# Editing a nanobody against a cyanobacterial calcium-binding protein

The target is a calcium-binding protein from Cyanophyceae: MGEDRITDFDIERDIILINRTTFTAIDSGDSFENVFATVTSNNDAATEDAVIVYNTDNGNLFYNQNGSDAGLGSGGVFVTLDNAPVVDADNFSFVG

The starting nanobody, numbered sequentially along its chain, is: QVQLQESGGGLVQAGGSLRLSCAASGGTSPPYVVAWFRQAPGKAREFAAGIDLYEGKTDYEDSVKGRFTISRDNAKNTMYLQMNSLKPEDTAVYYCAATANYGVVRLSDENEYDYWGKGTQVTVSS

Predicted starting complex, target first:
């Protein structure tokens, strides 16, 4: 429960580690800008092509397993950054 | 499961350099993040430097920034800490630490780390 919600994410210190063996829609050659997008509503996350979608209004991070297909496939919210910080490539590391 | 072995500690004059190594072995999955912590006599253990082993993002404690460099050798599953311009205040036992957890990680938070080495002594004489 607490591991799924981060109340004090620090954009200068914290890293979001994304395990490619779990998030299999992310290929090892993909650039961050091709796999990440932001939205301002949860409903919009389901229509994004990007594999990782961030709702800048509420801090939800979505795994969009099926890309541009309708819905999120087997994905969904995997972590919430309660302080809804501005995040970018420096805050992510793809591992696995 | 994962075992960490530090090496490279010793006695050095102020202004000198040392290079510490941390070799990881065992376990069913390799660690994703490794770090060095240090503990001077009579003080709490503190973060020195950390690195994620896949993309190489780093963090450093302010007092070592610019003097210490953490790096990795993916082929040898080994992390290094290059320590330059050493000061007597750097005297401590240096511990290697690692985790294979994913999600949100703060490299400087000692509670992130599941596996710890036994430590290697660094002594900087004036």
């Amino acid at each position: 429960m607490g591991e799924d919600r981060i109340t004090d994410f620090d954009i200068e210190r914290d890293i979001i580690l994304i395990n490619r063996t779990t998030f299999t829609a992310i290929d090892s050659g993909d650039s961050f800008e091709n796999v990440f997008a932001t939205v301002t509503s949860n409903n919009d996350a389901a229509t994004e092509d990007a594999v990782i979608v961030y709702n800048t209004d509420n801090g939800n991070l979505f795994y969009n397993q099926n890309g541009s297909d309708a819905g999120l496939g087997s994905g969904g919210v995997f972590v919430t950054l309660d302080n809804a910080p501005v995040v970018d490539a420096d805050n992510f590391s793809f591992v696995g | 499961q994962v075992q960490l072995q530090e090496s490279g500690g010793g006695l050095v004059q102020a202004g000198g350099s040392l290079r510490l190594s941390c070799a990881a072995s065992g376990g069913t999955s390799p660690p994703y993040v490794v770090a060095w912590f240090r503990q001077a006599p009579g003080k709490a253990r503190e973060f020195a430097a950390g690195i994620d082993l896949y993309e190489g993002k780093t963090d450093y404690e302010d007092s070592v920034k610019g003097r210490f460099t953490i790096s990795r050798d993916n082929a040898k599953n080994t992390m290094y800490l290059q320590m330059n311009s050493l000061k007597p205040e750097d005297t401590a036992v240096y511990y290697c630490a690692a985790t294979a957890n994913y999600g949100v990680v703060r490299l400087s938070d000692e509670n992130e780390y599941d596996y710890w080495g036994k430590g290697t002594q660094v002594t900087v004489s004036s």

Nothing here is measured in a lab: every structure and outcome is a computed prediction.

## Trial 1: E55D

The E55D mutant should bind less avidly than the incumbent, which is the starting design. In CDR2, Glu55 rests against the target's Ser93 and hydrogen-bonds to the backbone of Phe94. Aspartate keeps the charge but only grazes Phe92 and Ser93, so reach probably matters here. The edit is dropped.

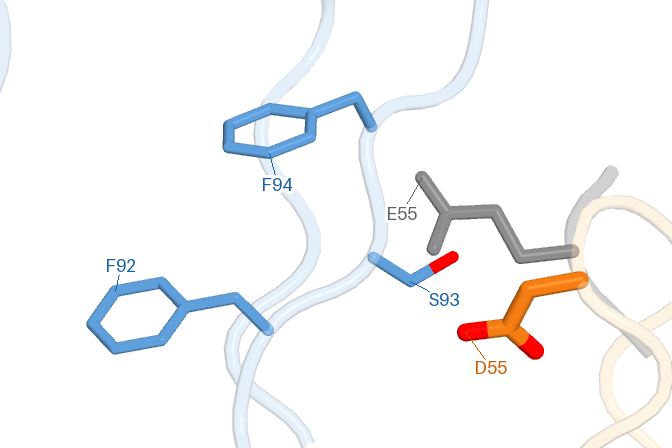
E55D, with the old side chain in gray, the new one in orange and the target's Phe92, Ser93 and Phe94 in blue. In every panel, a dashed line is a polar contact in that particular model; only those that persist from model to model count as bonds in the text.

## Trial 2: Y54S and Y102L

Engineered into the incumbent, Y54S and Y102L are predicted to loosen binding. In CDR2, Tyr54 covers the target's Val95 and Gly96; serine gives up Gly96 but hydrogen-bonds to the Phe94 backbone. In CDR3, Leu102 touches the target's Leu17 and Asn19, as tyrosine does. Losing either ring could be costly, and neither edit is kept.

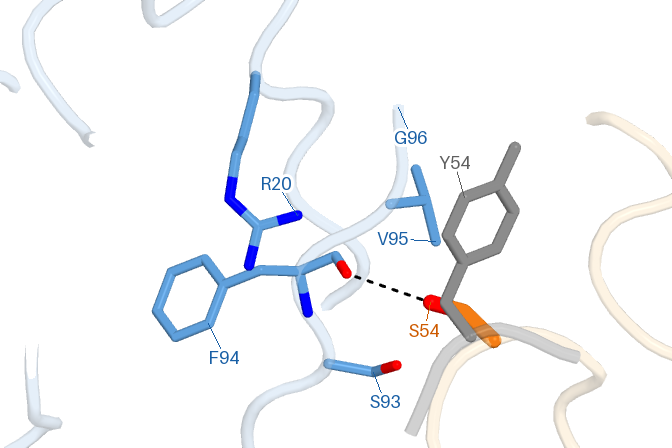
Y54S beside the target's Phe94, Val95 and Gly96.

## Trial 3: Y32Q

Judged against the incumbent, the Y32Q variant's predicted hold is far looser. Tyr32, in CDR1, hydrogen-bonds to the target's Asn19 and leans on Val95. With glutamine, no reliable bound structure emerges. Glutamine can also form hydrogen bonds, so the aromatic ring may be what is missed. Tyr32 stays.

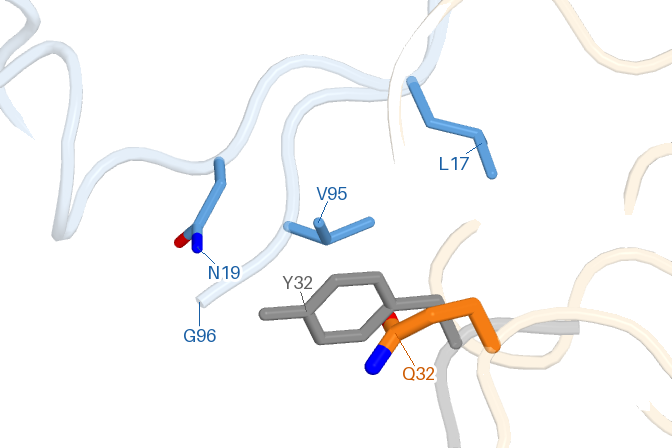
Y32Q near the target's Leu17, Asn19 and Val95.

## Trial 4: D52K and Y102I

The D52K/Y102I variant shows much poorer predicted binding. The incumbent's Asp52, in CDR2, hydrogen-bonds to the target's Ser93, while Tyr102 lies against Leu17 and Asn19. The variant's placement is too uncertain to tell whether the charge reversal or the lost ring is responsible. Both edits are discarded.

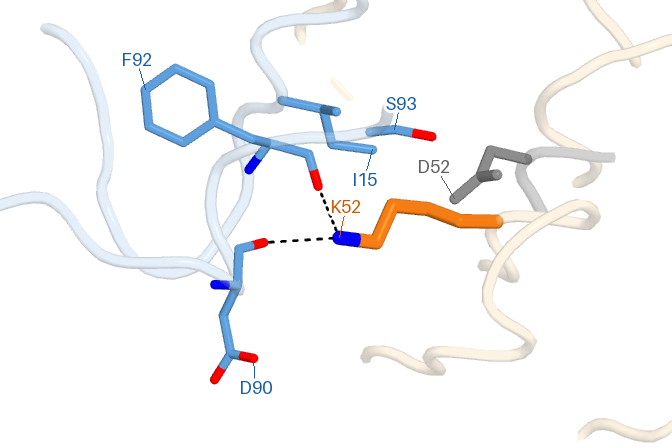
D52K near the target's Asp90, Phe92 and Ser93.

## Trial 5: Y32F and L107Y

Swap in Y32F and L107Y, and the nanobody is expected to be a stronger binder. Phe32 loses the hydrogen bond to the target's Asn19 but lies against it and Val95. In CDR3, Tyr107 takes over leucine's contact with the target's Ile15, perhaps covering it more fully. The binder's Lys57 also gains a hydrogen bond to the target's Ala89 backbone. The credit cannot be divided, and both edits enter the incumbent.

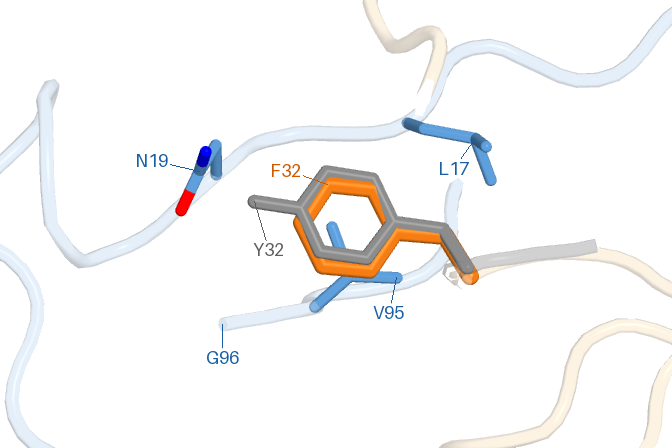
Y32F beside the target's Leu17, Asn19 and Val95.

## Trial 6: D52E and K57Y

In the prediction, the D52E/K57Y variant looks neither better nor worse than the incumbent. Glu52 preserves the hydrogen bond to the target's Ser93. In CDR2, Tyr57 rests on the target's Ile15 and Asp90, keeping lysine's backbone bond to Ala89 but losing the one to Phe92. Gains and losses may cancel, and the incumbent stands.

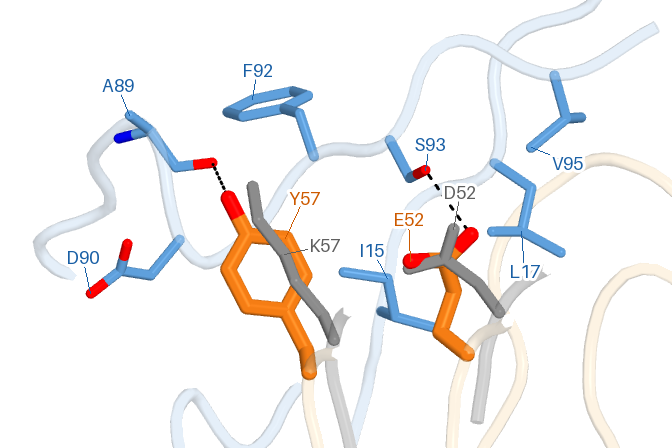
K57Y and D52E near the target's Ile15, Ala89, Asp90, Phe92 and Ser93.

## Trial 7: Y102D

The Y102D mutant should bind more avidly than the incumbent. Here Tyr102 touches the target's Leu17 and Asn19 and hydrogen-bonds to Thr22. Aspartate gives up Leu17 and Thr22 and hydrogen-bonds to Asn19. A compact carboxylate accepting a bond from that amide seems worth more than the ring's broader contact. Asp102 is carried forward.

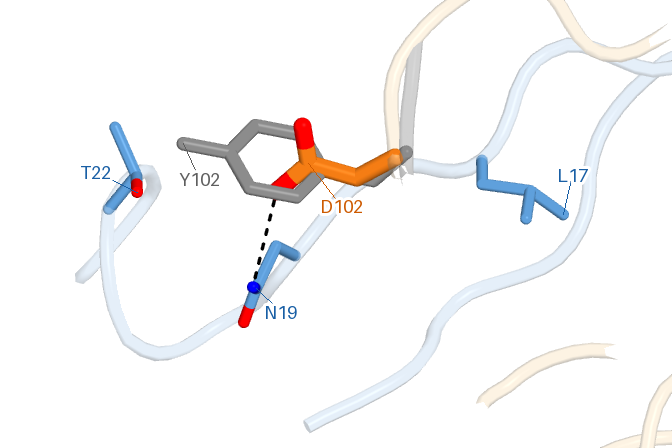
Y102D beside the target's Leu17, Asn19 and Thr22.

## Trial 8: F32S and D102F

Introduced together, F32S and D102F loosen the modelled binding. Ser32 leaves the target's Asn19 and Val95, merely brushing Leu17. Phe102 touches both vacated residues but cannot supply aspartate's hydrogen bond. Moving the ring from one loop to another apparently fails to compensate, so neither edit is retained.

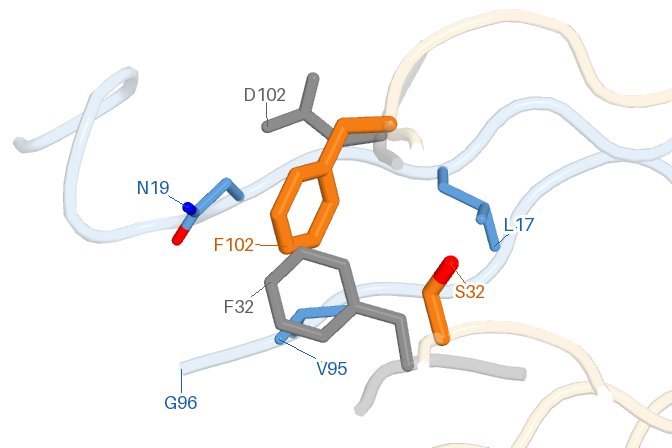
D102F and F32S near the target's Leu17, Asn19 and Val95.

## Trial 9: D59T and Y107H

Next to the incumbent's, the D59T/Y107H variant's computed hold is much looser. In CDR2, Thr59 still touches the target's Arg13 but forfeits aspartate's salt bridge, although the binder's Glu61 forms one instead. His107 stays on the target's Ile15, while the binder's Val105 loses its backbone bond to that residue. Either edit could be unsettling the interface, and both are dropped.

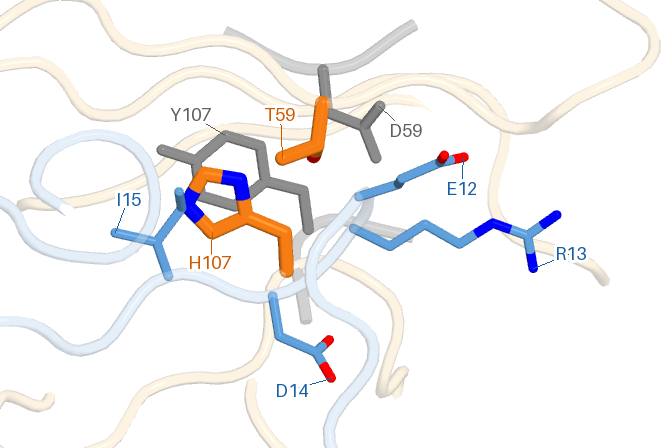
D59T and Y107H near the target's Arg13, Asp14 and Ile15.

## Trial 10: D52Q and V105R

The D52Q/V105R variant shows far poorer binding in the prediction. Gln52 keeps the bond to the target's Ser93 and reaches Phe94 and Val95. In CDR3, Arg105 retains valine's backbone bond to the target's Ile15 and its contact with Leu17. A charge against that hydrophobic surface may be costly, as may the binder's Lys57 losing its packing against Ile15 and Asp90. Neither edit survives.

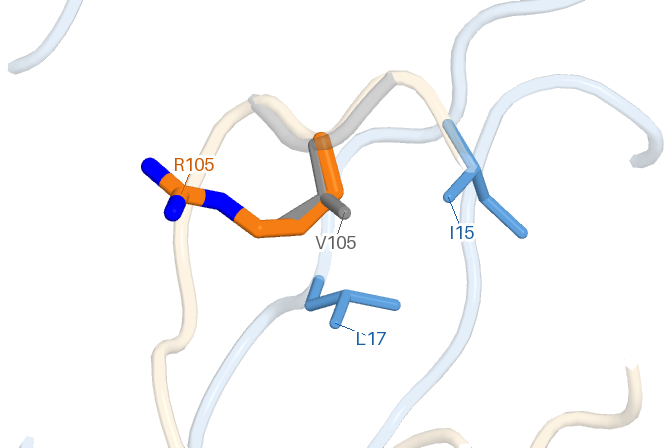
V105R beside the target's Ile15 and Leu17.

## Trial 11: D102N and V105M

With D102N and V105M swapped in, the nanobody is predicted to be a weaker binder. Asn102 touches the target's Leu17 and Asn19 but lacks aspartate's hydrogen bond. Met105 keeps valine's contacts with the target's Ile15 and Leu17. The missing bond is a plausible cause, though methionine's flexibility could contribute. The incumbent stays.

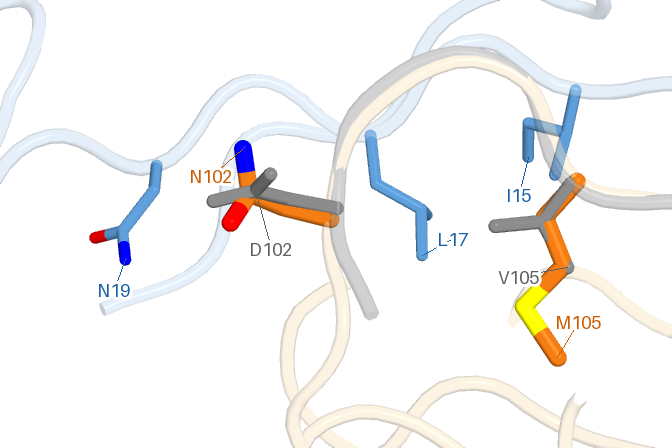
V105M and D102N near the target's Ile15, Leu17 and Asn19.

## Trial 12: N101F

The N101F variant looks like a far worse binder than the incumbent when modelled. At this CDR3 position, asparagine and phenylalanine alike scarcely reach the target's Leu17, so the contacts do not explain the loss. Asn101 may help shape the loop, and it is kept.

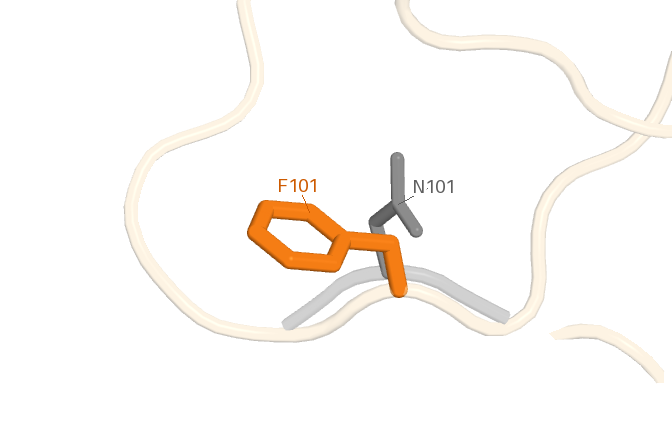
N101F, with no target residue close enough to be drawn.

## Trial 13: D102L

The D102L mutant should bind less avidly than the incumbent. Leucine adds contact with the target's Leu17 but cannot hydrogen-bond to Asn19, and the binder's Phe32 slips away from Asn19 too. This single edit supports the inference that polar pairing matters more here than hydrophobic contact. Asp102 remains.

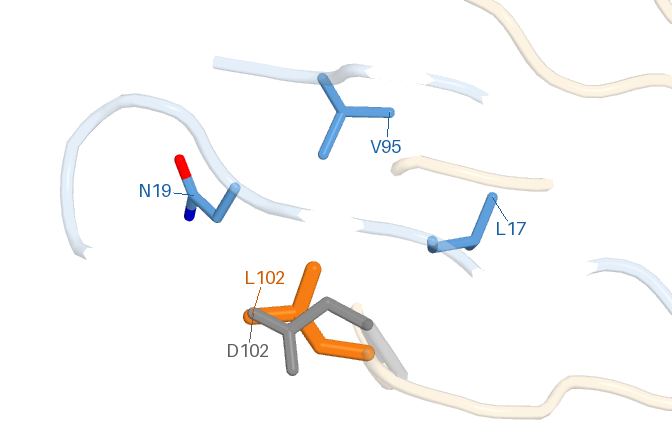
D102L beside the target's Leu17, Asn19 and Val95.

## Trial 14: Y54Q and V104L

Built into the incumbent, Y54Q and V104L are expected to loosen binding greatly. Gln54 keeps the target's Val95 but loses Gly96, as serine did. In CDR3, Leu104 retains valine's contacts with the target's Ile6 and Phe9 and also meets Asp14. The lost ring or crowding by leucine could be responsible. Both edits are set aside.

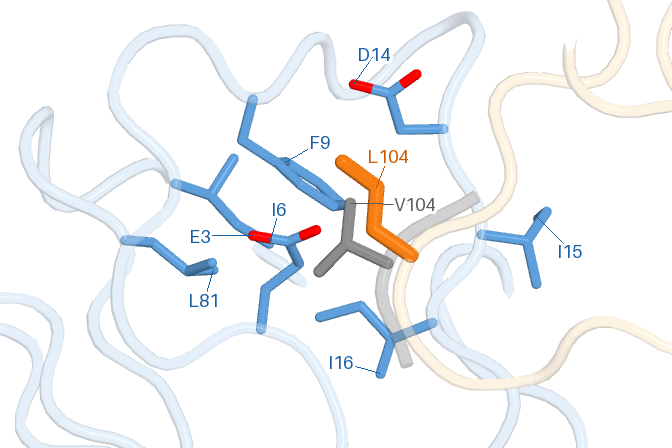
V104L among the target's Ile6, Phe9 and Asp14.

## Trial 15: F32Y and V105I

Compared with the incumbent's, the F32Y/V105I variant's predicted hold is firmer. The restored Tyr32 hydrogen-bonds to the target's Asn19 and lies against Leu17 and Val95. Ile105 keeps the backbone bond to the target's Ile15 and the contact with Leu17, where its extra carbon may improve the fit. Either edit could supply the gain, and both are carried forward.

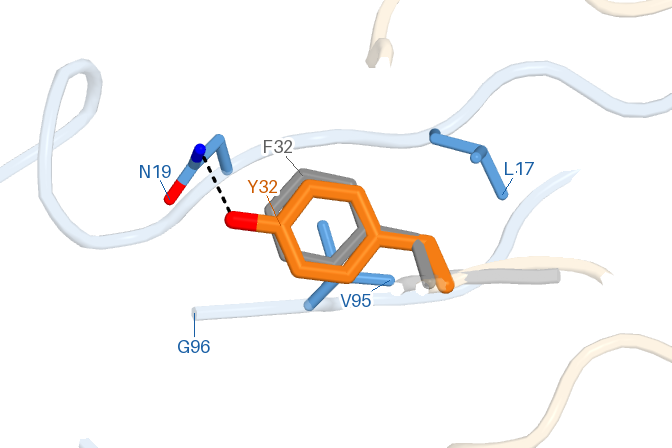
F32Y beside the target's Leu17, Asn19 and Val95.

## Trial 16: R106Y

The R106Y variant shows much poorer computed binding. In CDR3, Arg106 forms salt bridges with the target's Asp8 and Asp14. Tyrosine hydrogen-bonds to Asp8 and touches Ile6 and Asp14, but offers these acids no positive charge, which probably explains the loss. The binder's Tyr107 also loses its backbone bond to the target's Arg13. Arg106 is retained.

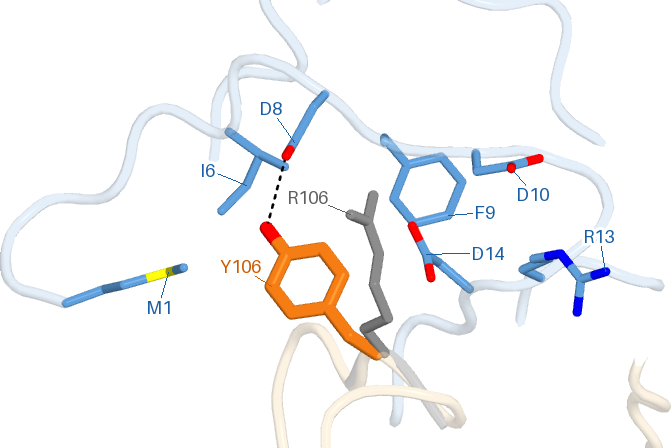
R106Y near the target's Ile6, Asp8, Arg13 and Asp14.

## The resulting design

The best design comes from trial 15 and is predicted to bind far better than the start, with a confidently modelled interface. It carries Y102D, V105I and L107Y, and position 32 is back to tyrosine.

Its sequence is: QVQLQESGGGLVQAGGSLRLSCAASGGTSPPYVVAWFRQAPGKAREFAAGIDLYEGKTDYEDSVKGRFTISRDNAKNTMYLQMNSLKPEDTAVYYCAATANDGVIRYSDENEYDYWGKGTQVTVSS

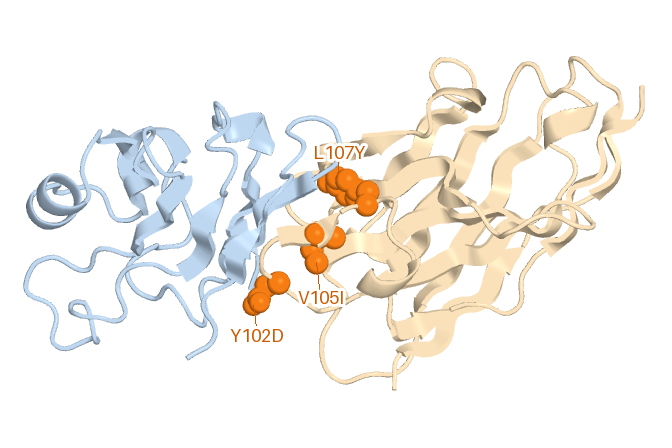
The final complex, with the target in pale blue, the binder in pale orange and side chains that differ from the start as orange spheres.

## What this target wants

The predictions favor a CDR3 that pairs its backbone with the target: Gly103 with Leu17, Ile105 with Ile15 and Tyr107 with Arg13. Along this stretch, they favor aspartate at binder position 102 to bond with Asn19, and arginine at 106 to meet Asp8 and Asp14. Branched hydrophobic residues at 104 and 105 and tyrosine at 107 also appear suitable, though edits at those positions all come in pairs.

Elsewhere on the binder, they favor an aromatic ring at 32 and probably 54, against the target's Val95, and glutamate's reach at 55. The best design also keeps Asp52 for the target's Ser93, Lys57 for the Ala89 and Phe92 backbone, and Asp59 and the framework's Asp62 for Arg13.

The predictions argue against glutamine at 32, shortening Glu55, phenylalanine at 101, a hydrophobic residue at 102 and replacing Arg106 with tyrosine. Paired edits cast less certain doubt on positive charges at 52 and 105, on removing the acid at 59 and on enlarging Val104.